# Tuning a nanobody against a CdiI immunity protein

The target is a CdiI immunity protein domain-containing protein from Burkholderiales, and the sequence may cover just one domain.

Target sequence: MPTIISKGQQQFPDLAAFIGGWFHQDFDIHGNSLEEVVAAFKAESDAALVAPLVDDIDAFLATGDEGMEERFQDIFRPDIIPTSFRPTTRAFLLAVREALVAGPG

Starting nanobody: QWQLVESGGGLVQAGGSLRLSCTASGFTLSLYLAGWYRQTAGNEREWVAFISATGRTTYADSVKGRFTISRDNAKNTVYLQMNSLKPEDTAVYYCATIEIANLEIPFYWGQGTPVTVSS

Structure prediction before any mutation:
């Protein structure tokens, strides 16, 4: 396990784990779309992980739209930026949220 | 109709404490992400603390360790306990709830309660 606790692991631990584990530099080997990556997460992970992840997404979105891209980069330090998938970080996170809560469950 | 009413603001000396309350009517507060924002003159509102429907809490770095958010479901009320207050905490504090639907994040806001921290 890593010994370094990032800002994201302290404030948004489940979102930090998700971004780091599923949207890393090699993500496109597993699928070409945001929805395919989320589907792979849901297929591989305990279903109980979905609700805490949605909570973290909601809390991060609630921090506000102004400066959201910079805040996301600072907190999560992602390999792949959200605007690779959607026009804004907000749109990316909402699409991830929608895919997480969609069936089949 | 949905209403949020804040109370508990006032004048306090640096190092002191205040507890803010936000009572919801017309809906069940615990079904939503709820929290506190604050605004100083000439600036945008900034988030302070959130509590999720499942009870998870999140704090801005500037208040972590000093402020505690909590909820009393029986009273349909969310609280912000503010300890070790600093002059920099002077602001109007707003309660808010968030409802996410179809890629939108509608916010519902209270009227605000002023907090002044004197040195």
């Amino acid at each position: 396990m890593p010994t370094i606790i990032s800002k994201g692991q302290q404030q948004f631990p489940d979102l930090a784990a998700f971004i780091g584990g599923w949207f890393h530099q090699d993500f496109d080997i597993h699928g070409n779309s945001l929805e395919e990556v989320v589907a792979a997460f849901k297929a591989e992970s305990d279903a109980a992980l979905v609700a805490p992840l949605v909570d973290d997404i909601d809390a991060f979105l609630a921090t506000g739209d102004e400066g959201m891209e910079e805040r996301f980069q600072d907190i999560f330090r992602p390999d792949i930026i959200p605007t690779s998938f959607r026009p804004t970080t907000r749109a990316f996170l909402l699409a991830v949220r929608e895919a997480l809560v969609a069936g089949p469950g | 109709q949905w209403q949020l009413v804040e109370s508990g603001g006032g004048l306090v000396q640096a190092g002191g404490s205040l507890r803010l309350s936000c009572t919801a009517s017309g809906f069940t507060l615990s079904l939503y992400l709820a929290g506190w924002y604050r605004q100083t003159a000439g600036n945008e509102r900034e988030w302070v603390a959130f509590i999720s429907a499942t009870g998870r809490t999140t704090y801005a770095d500037s208040v972590k360790g000093r402020f505690t958010i909590s909820r009393d479901n029986a009273k349909n009320t969310v609280y912000l306990q503010m300890n070790s207050l600093k002059p920099e905490d002077t602001a109007v504090y707003y309660c808010a709830t968030i409802e996410i639907a179809n890629l939108e994040i509608p916010f519902y806001w209270g009227q605000g309660t002023p907090v002044t921290v004197s040195s």

The site is mostly helical, mixing acidic target residues (D14, D55, D56, D58, E98) with nonpolar ones (F12, A59, L61, A62, L94, A95) and basic ones (K7, R90, R97). Numbering runs sequentially along each chain, with no antibody scheme. All structures and binding outcomes here are computed, and none is measured. Each mutant is built on, and compared with, the best design so far, called the incumbent.

## 1. L33Y

With L33Y, computed binding goes down. The binder's L33, in CDR1, rests against target D58, and with tyrosine there the complex cannot be modelled reliably. The larger ring may not fit against the target helix.

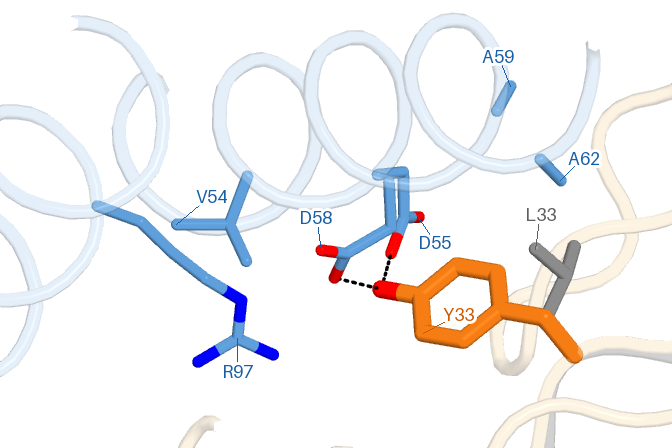
L33Y near target D55, D58 and A62, with the old side chain gray, the new one orange and target residues blue. Only one of the repeated predictions is pictured each time, with dashes for its possible hydrogen bonds; the text goes by what most predictions agree on, which may be fewer bonds.

## 2. L29F+L33Y+T54S+I100V

L29F+L33Y+T54S+I100V gives a predicted loss. In the incumbent, L29 makes no lasting contact, T54 hydrogen-bonds to target D55, and I100 lies against target D58, L61 and R97. The mutant's placement is uncertain. L33Y, already unfavorable alone, could be enough to explain the loss.

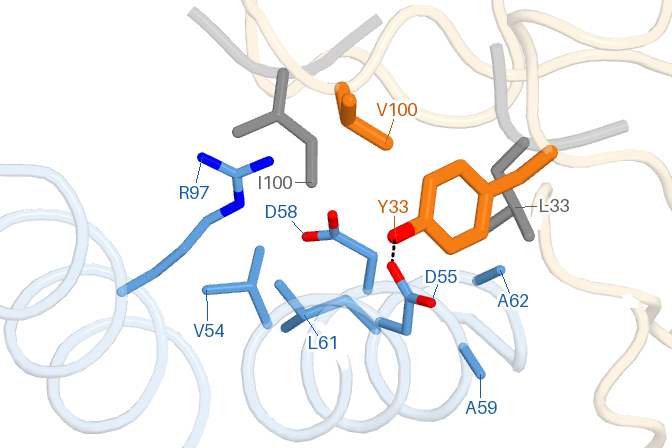
I100V and L33Y with target D58, L61 and R97.

## 3. I105R

I105R is predicted to destabilize the complex. The binder's I105, in CDR3, touches target L61, R90 and L94. No dependable structure emerges for the mutant, but a positive charge would plausibly sit badly among leucines and beside another arginine.

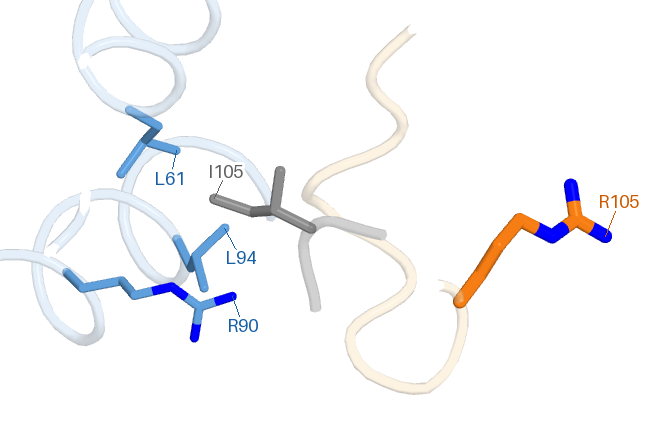
I105R laid onto the earlier design's pose, beside target L61, R90 and L94.

## 4. R56N

The predicted effect of R56N is negative. The binder's R56, in CDR2, forms salt bridges with target D14 and D56. Asparagine is short and neutral, so losing that charge pairing is the likely cause, although the mutant's own contacts are unresolved.

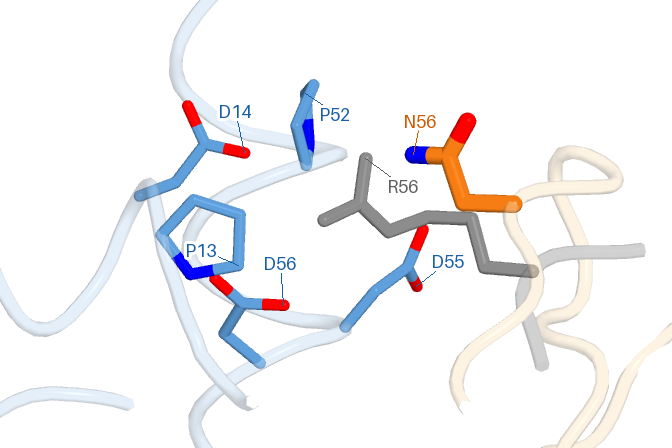
R56N beside target D14 and D56.

## 5. I100L

I100L brings a predicted loss. The CDR3 isoleucine fits against target D58, L61 and R97, whereas the leucine mutant has no trustworthy placement. These side chains differ only in branching, which suggests that shape matters here as well as hydrophobicity.

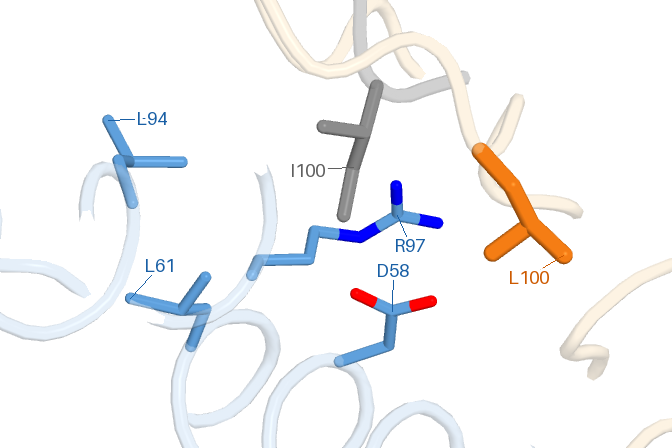
I100L among target D58, L61, L94 and R97.

## 6. S52A+A53S+R56K+I105V

Computed binding goes down with S52A+A53S+R56K+I105V. In the incumbent, S52 touches target D55, A53 has no regular partner, R56 pairs with target D14 and D56, and I105 meets target L61, R90 and L94. A shorter valine might cover that last patch less well, but the mutant's geometry is uncertain and no edit can be singled out.

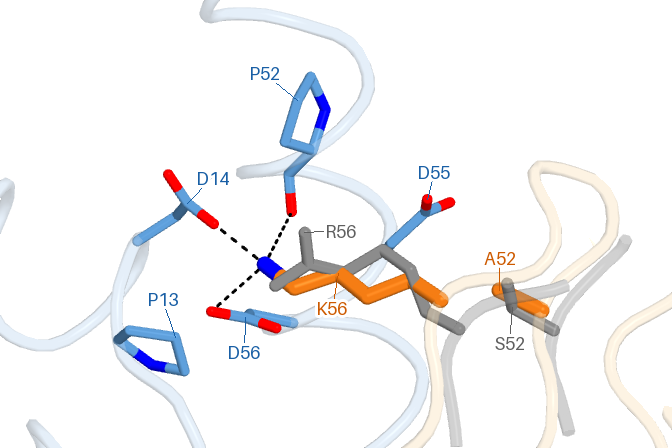
R56K and S52A near target D14, D55 and D56.

## 7. L103S

L103S leaves computed binding about the same, so the starting design remains the incumbent. The CDR3 leucine's contact with target L94 gives way to a backbone hydrogen bond with target R90, while binder F107 settles against target A62. These additions may offset the lost nonpolar contact.

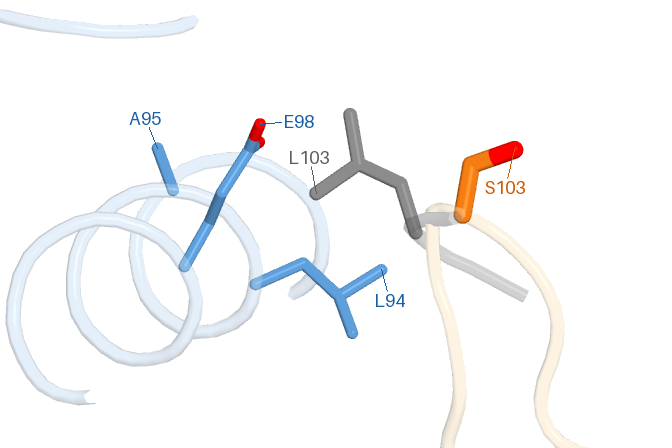
L103S near target L94, A95 and E98.

## 8. L103F

L103F is a predicted gain and becomes the incumbent. Where leucine reaches only target L94, phenylalanine spans target L94, A95 and E98. Binder residues 102 and 103 also gain backbone hydrogen bonds to target E98. The broad ring probably covers more of the helix and helps seat CDR3 along it.

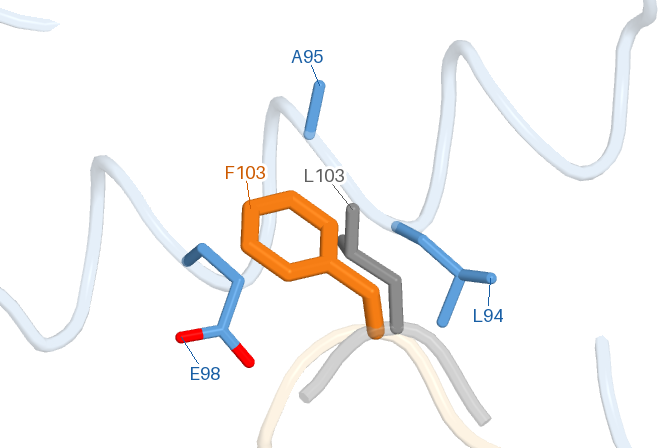
L103F beside target L94, A95 and E98.

## 9. R56K

R56K has essentially no predicted effect and is not kept. Lysine preserves arginine's salt bridges to target D14 and D56, along with the hydrogen bond it makes to the backbone of target P52 in this incumbent. Either long, positive side chain appears to suit this acidic patch.

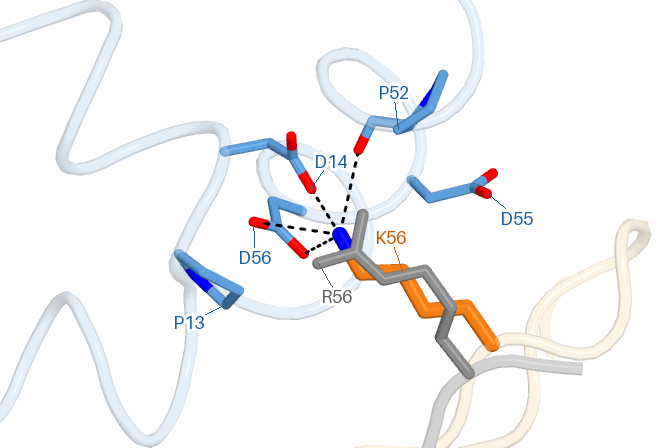
R56K with target D14, P52 and D56.

## 10. S52A+R56K+A101K+F107Y

S52A+R56K+A101K+F107Y is predicted to stabilize the complex, and all four edits carry forward. In CDR2, A52 still touches target D55 but lacks the hydrogen bond serine makes in the previous incumbent, while K56 keeps the salt bridges. In CDR3, position 101 gives up a glancing contact with target E98, and Y107 stays against target A62 while adding a hydrogen bond to its backbone.

Elsewhere, binder W47 picks up target F12, binder N102 loses its bond to target E98, and binder F103 slips off target A95. The tyrosine hydroxyl is an appealing explanation for the gain, but no mutant isolates it.

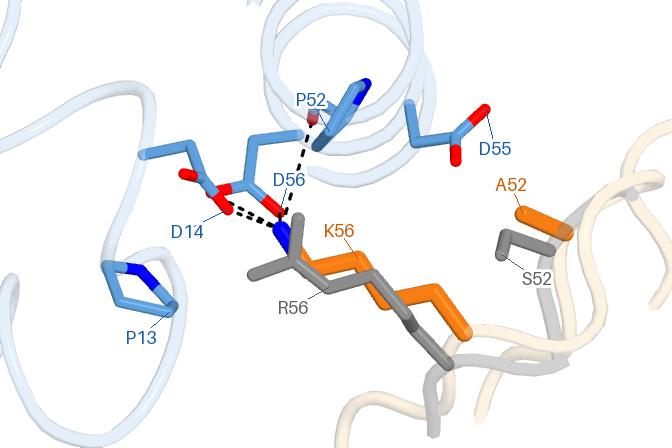
R56K and S52A beside target D14, P52, D55 and D56.

## 11. T54S

Computed binding holds roughly level with T54S, and the incumbent stays. Serine retains this CDR2 position's hydrogen bond to target D55 but loses threonine's packing against it. The methyl group therefore seems dispensable.

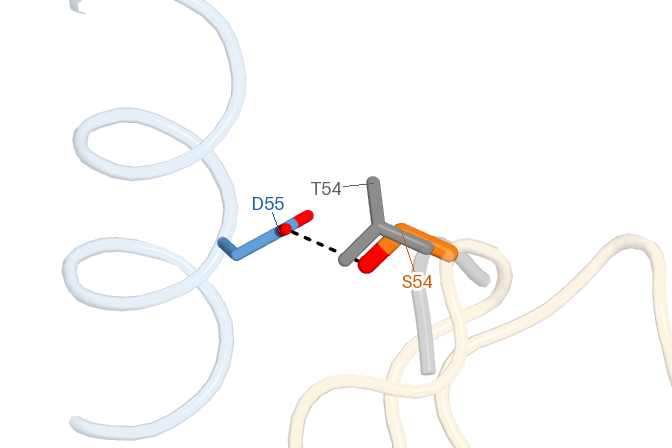
T54S next to target D55.

## 12. A52S+K56R+F103L+Y107F

A52S+K56R+F103L+Y107F causes a large predicted loss. Each edit restores a starting residue. Binder S52 regains its hydrogen bond to target D55, and R56 adds contact with target P13. However, binder L103 no longer reaches target E98, and F107 cannot hydrogen-bond to target A62. Framework contacts with target F12 and E66 also lapse, while binder L33 gains target A59.

Given mutants 8 and 9, removing the ring at 103 probably contributes more than the swap at 56. The shares of the other edits are unknown.

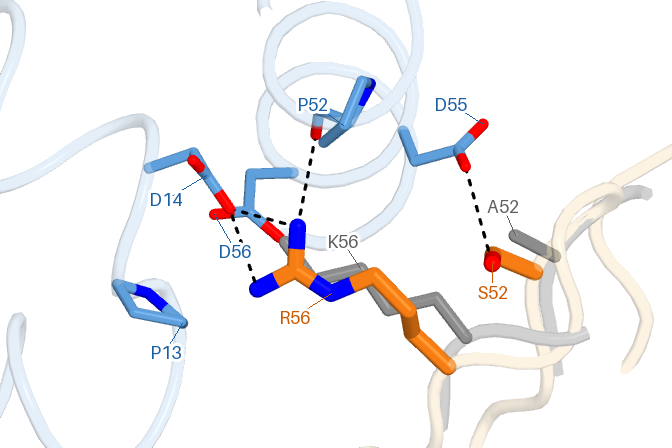
K56R and A52S near target P13, D14, D55 and D56.

## 13. L33V

With L33V, computed binding goes down sharply. The incumbent's leucine leans on target D58, and the valine mutant finds no convincing arrangement on the target. Valine is shorter and branches nearer the backbone. Since the larger tyrosine also loses, this position seems to favor leucine's particular reach and shape.

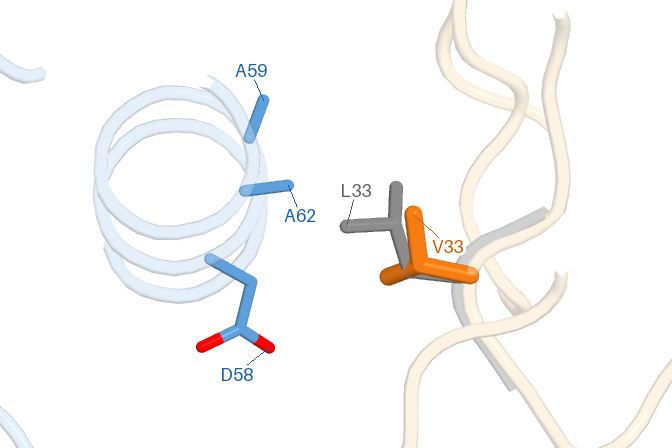
L33V facing target D58, A59 and A62.

## 14. F103Y

F103Y is about neutral in prediction and is not adopted. Tyrosine lies against target L94 and E98 just as phenylalanine does, and binder N102 recovers its backbone hydrogen bond to target E98. The ring appears to be the useful part, with the hydroxyl merely tolerated.

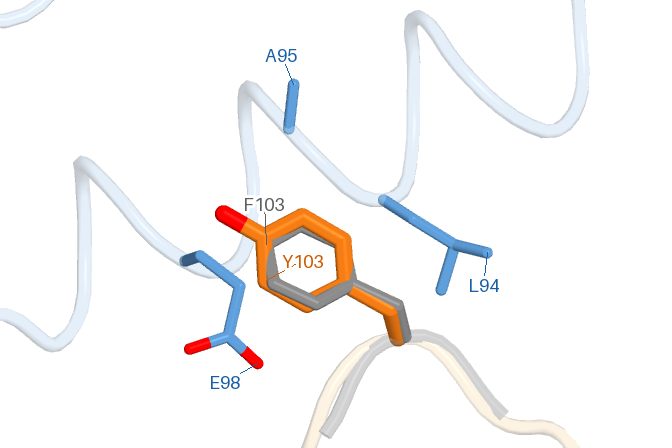
F103Y alongside target L94, A95 and E98.

## 15. P106K

The predicted effect of P106K is positive, making this mutant the incumbent. Neither residue at this CDR3 position touches the target consistently. Nearby, binder N102 gains its backbone hydrogen bond to target E98 and F103 reaches target A95 again, while binder E44 and Y107 lose packing against target E66 and A62, respectively.

Removing proline may let the loop settle differently. The contacts alone do not explain the gain, since the same N102 bond returns in mutant 14 without benefit.

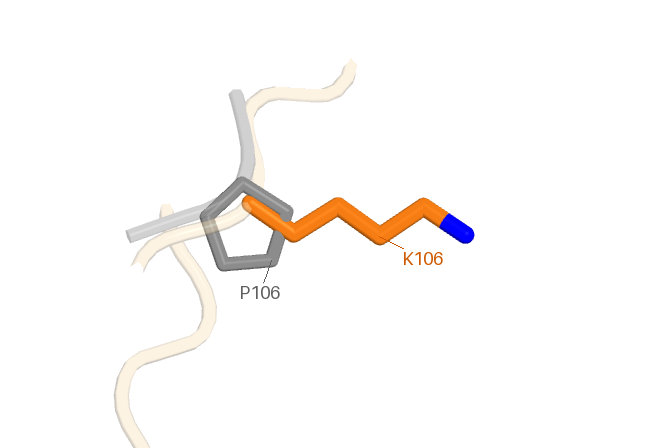
P106K, with no target residue close enough to draw.

## 16. A53S

A53S makes no appreciable difference to computed binding and is left behind. Neither alanine nor serine holds a target contact at this CDR2 position, so the added hydroxyl probably has nothing to offer the interface.

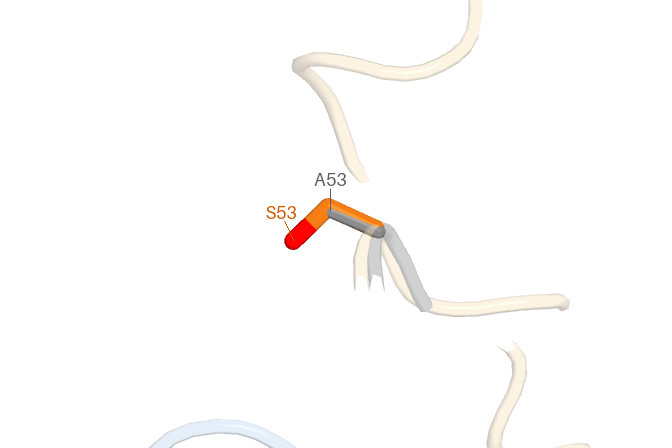
A53S, with no target residue within drawing distance.

## 17. L33I+T54D+T58R+Y59F

L33I+T54D+T58R+Y59F is predicted to destabilize the complex greatly. In the incumbent, L33 meets target D58, T54 hydrogen-bonds to target D55, T58 touches target F12, and Y59 makes a backbone hydrogen bond to target Q11. The mutant cannot be placed with confidence. Repulsion between the new aspartate and target D55, crowding by arginine and altered branching at 33 are all plausible, but cannot be separated.

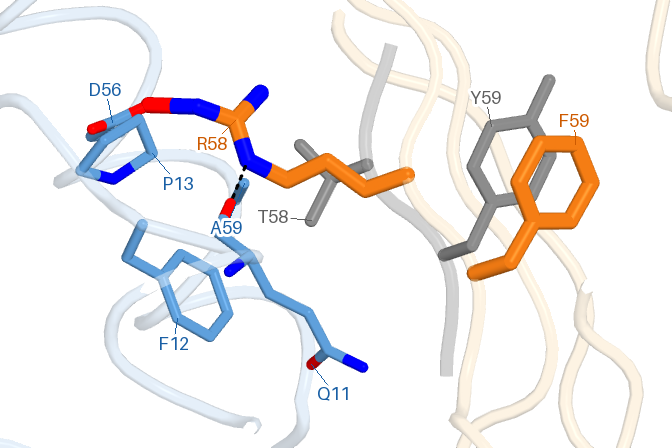
T58R and Y59F near target Q11, F12 and P13.

## 18. L33A+I98L+F103I+Y107E

L33A+I98L+F103I+Y107E yields a predicted loss, and the incumbent stands. Binder L98 keeps isoleucine's contact with target A62, but A33 no longer reaches target D58, I103 misses target A95, and E107 loses the bond to target A62. Binder N102 also releases target E98, F50 trades target T63 for D58, and K56 adds target D55. Thinner coverage by CDR1 and CDR3 probably underlies the loss, though no single edit can be blamed.

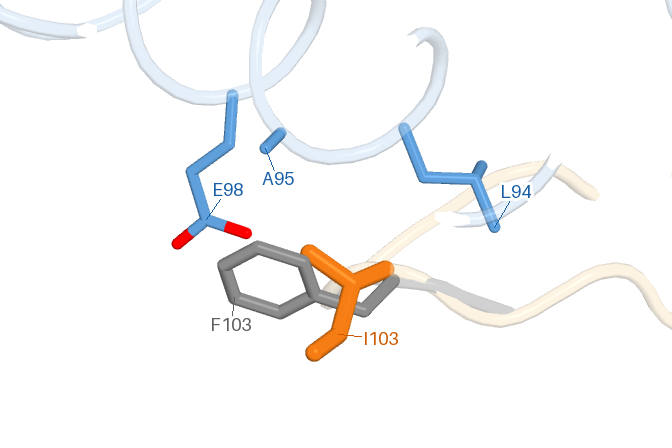
F103I beside target L94, A95 and E98.

## The best design

Mutant 15 is the best overall. It carries S52A+R56K+A101K+L103F+P106K+F107Y, with a confidently modelled interface and a large predicted gain over the start.

Final sequence: QWQLVESGGGLVQAGGSLRLSCTASGFTLSLYLAGWYRQTAGNEREWVAFIAATGKTTYADSVKGRFTISRDNAKNTVYLQMNSLKPEDTAVYYCATIEIKNFEIKYYWGQGTPVTVSS

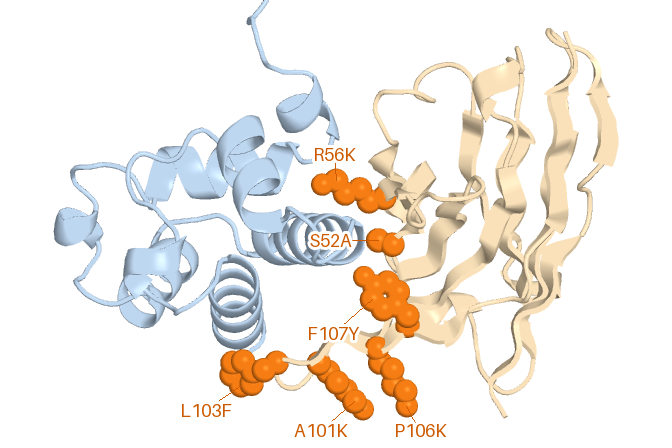
The final complex, with the target pale blue, the binder pale orange and side chains that differ from the start as orange spheres.

## What this target wants

In CDR3, the predictions favor an aromatic ring at 103, phenylalanine or tyrosine, over the target helix bearing L94 and E98. They favor keeping isoleucines at 100 and 105 around target L61. Lysine beats proline at 106, apparently indirectly, while tyrosine at 107, bonded to the backbone of target A62, is supported only in combination with other edits.

Along the target's acidic stretch, they favor leucine at binder 33 against target D58, and lysine or arginine at binder 56 for target D14 and D56. Threonine or serine at binder 54 supplies a hydroxyl for target D55. Binder Y37, W47, F50 and D61 also contact the target, but are never varied.

The predictions argue against resizing binder L33, rebranching I100, putting arginine at 105 or removing the positive charge at 56. An acid at binder 54 is suspect too, on weaker evidence. Even conservative swaps can bring a predicted loss where a nonpolar side chain meets the target helix around D58.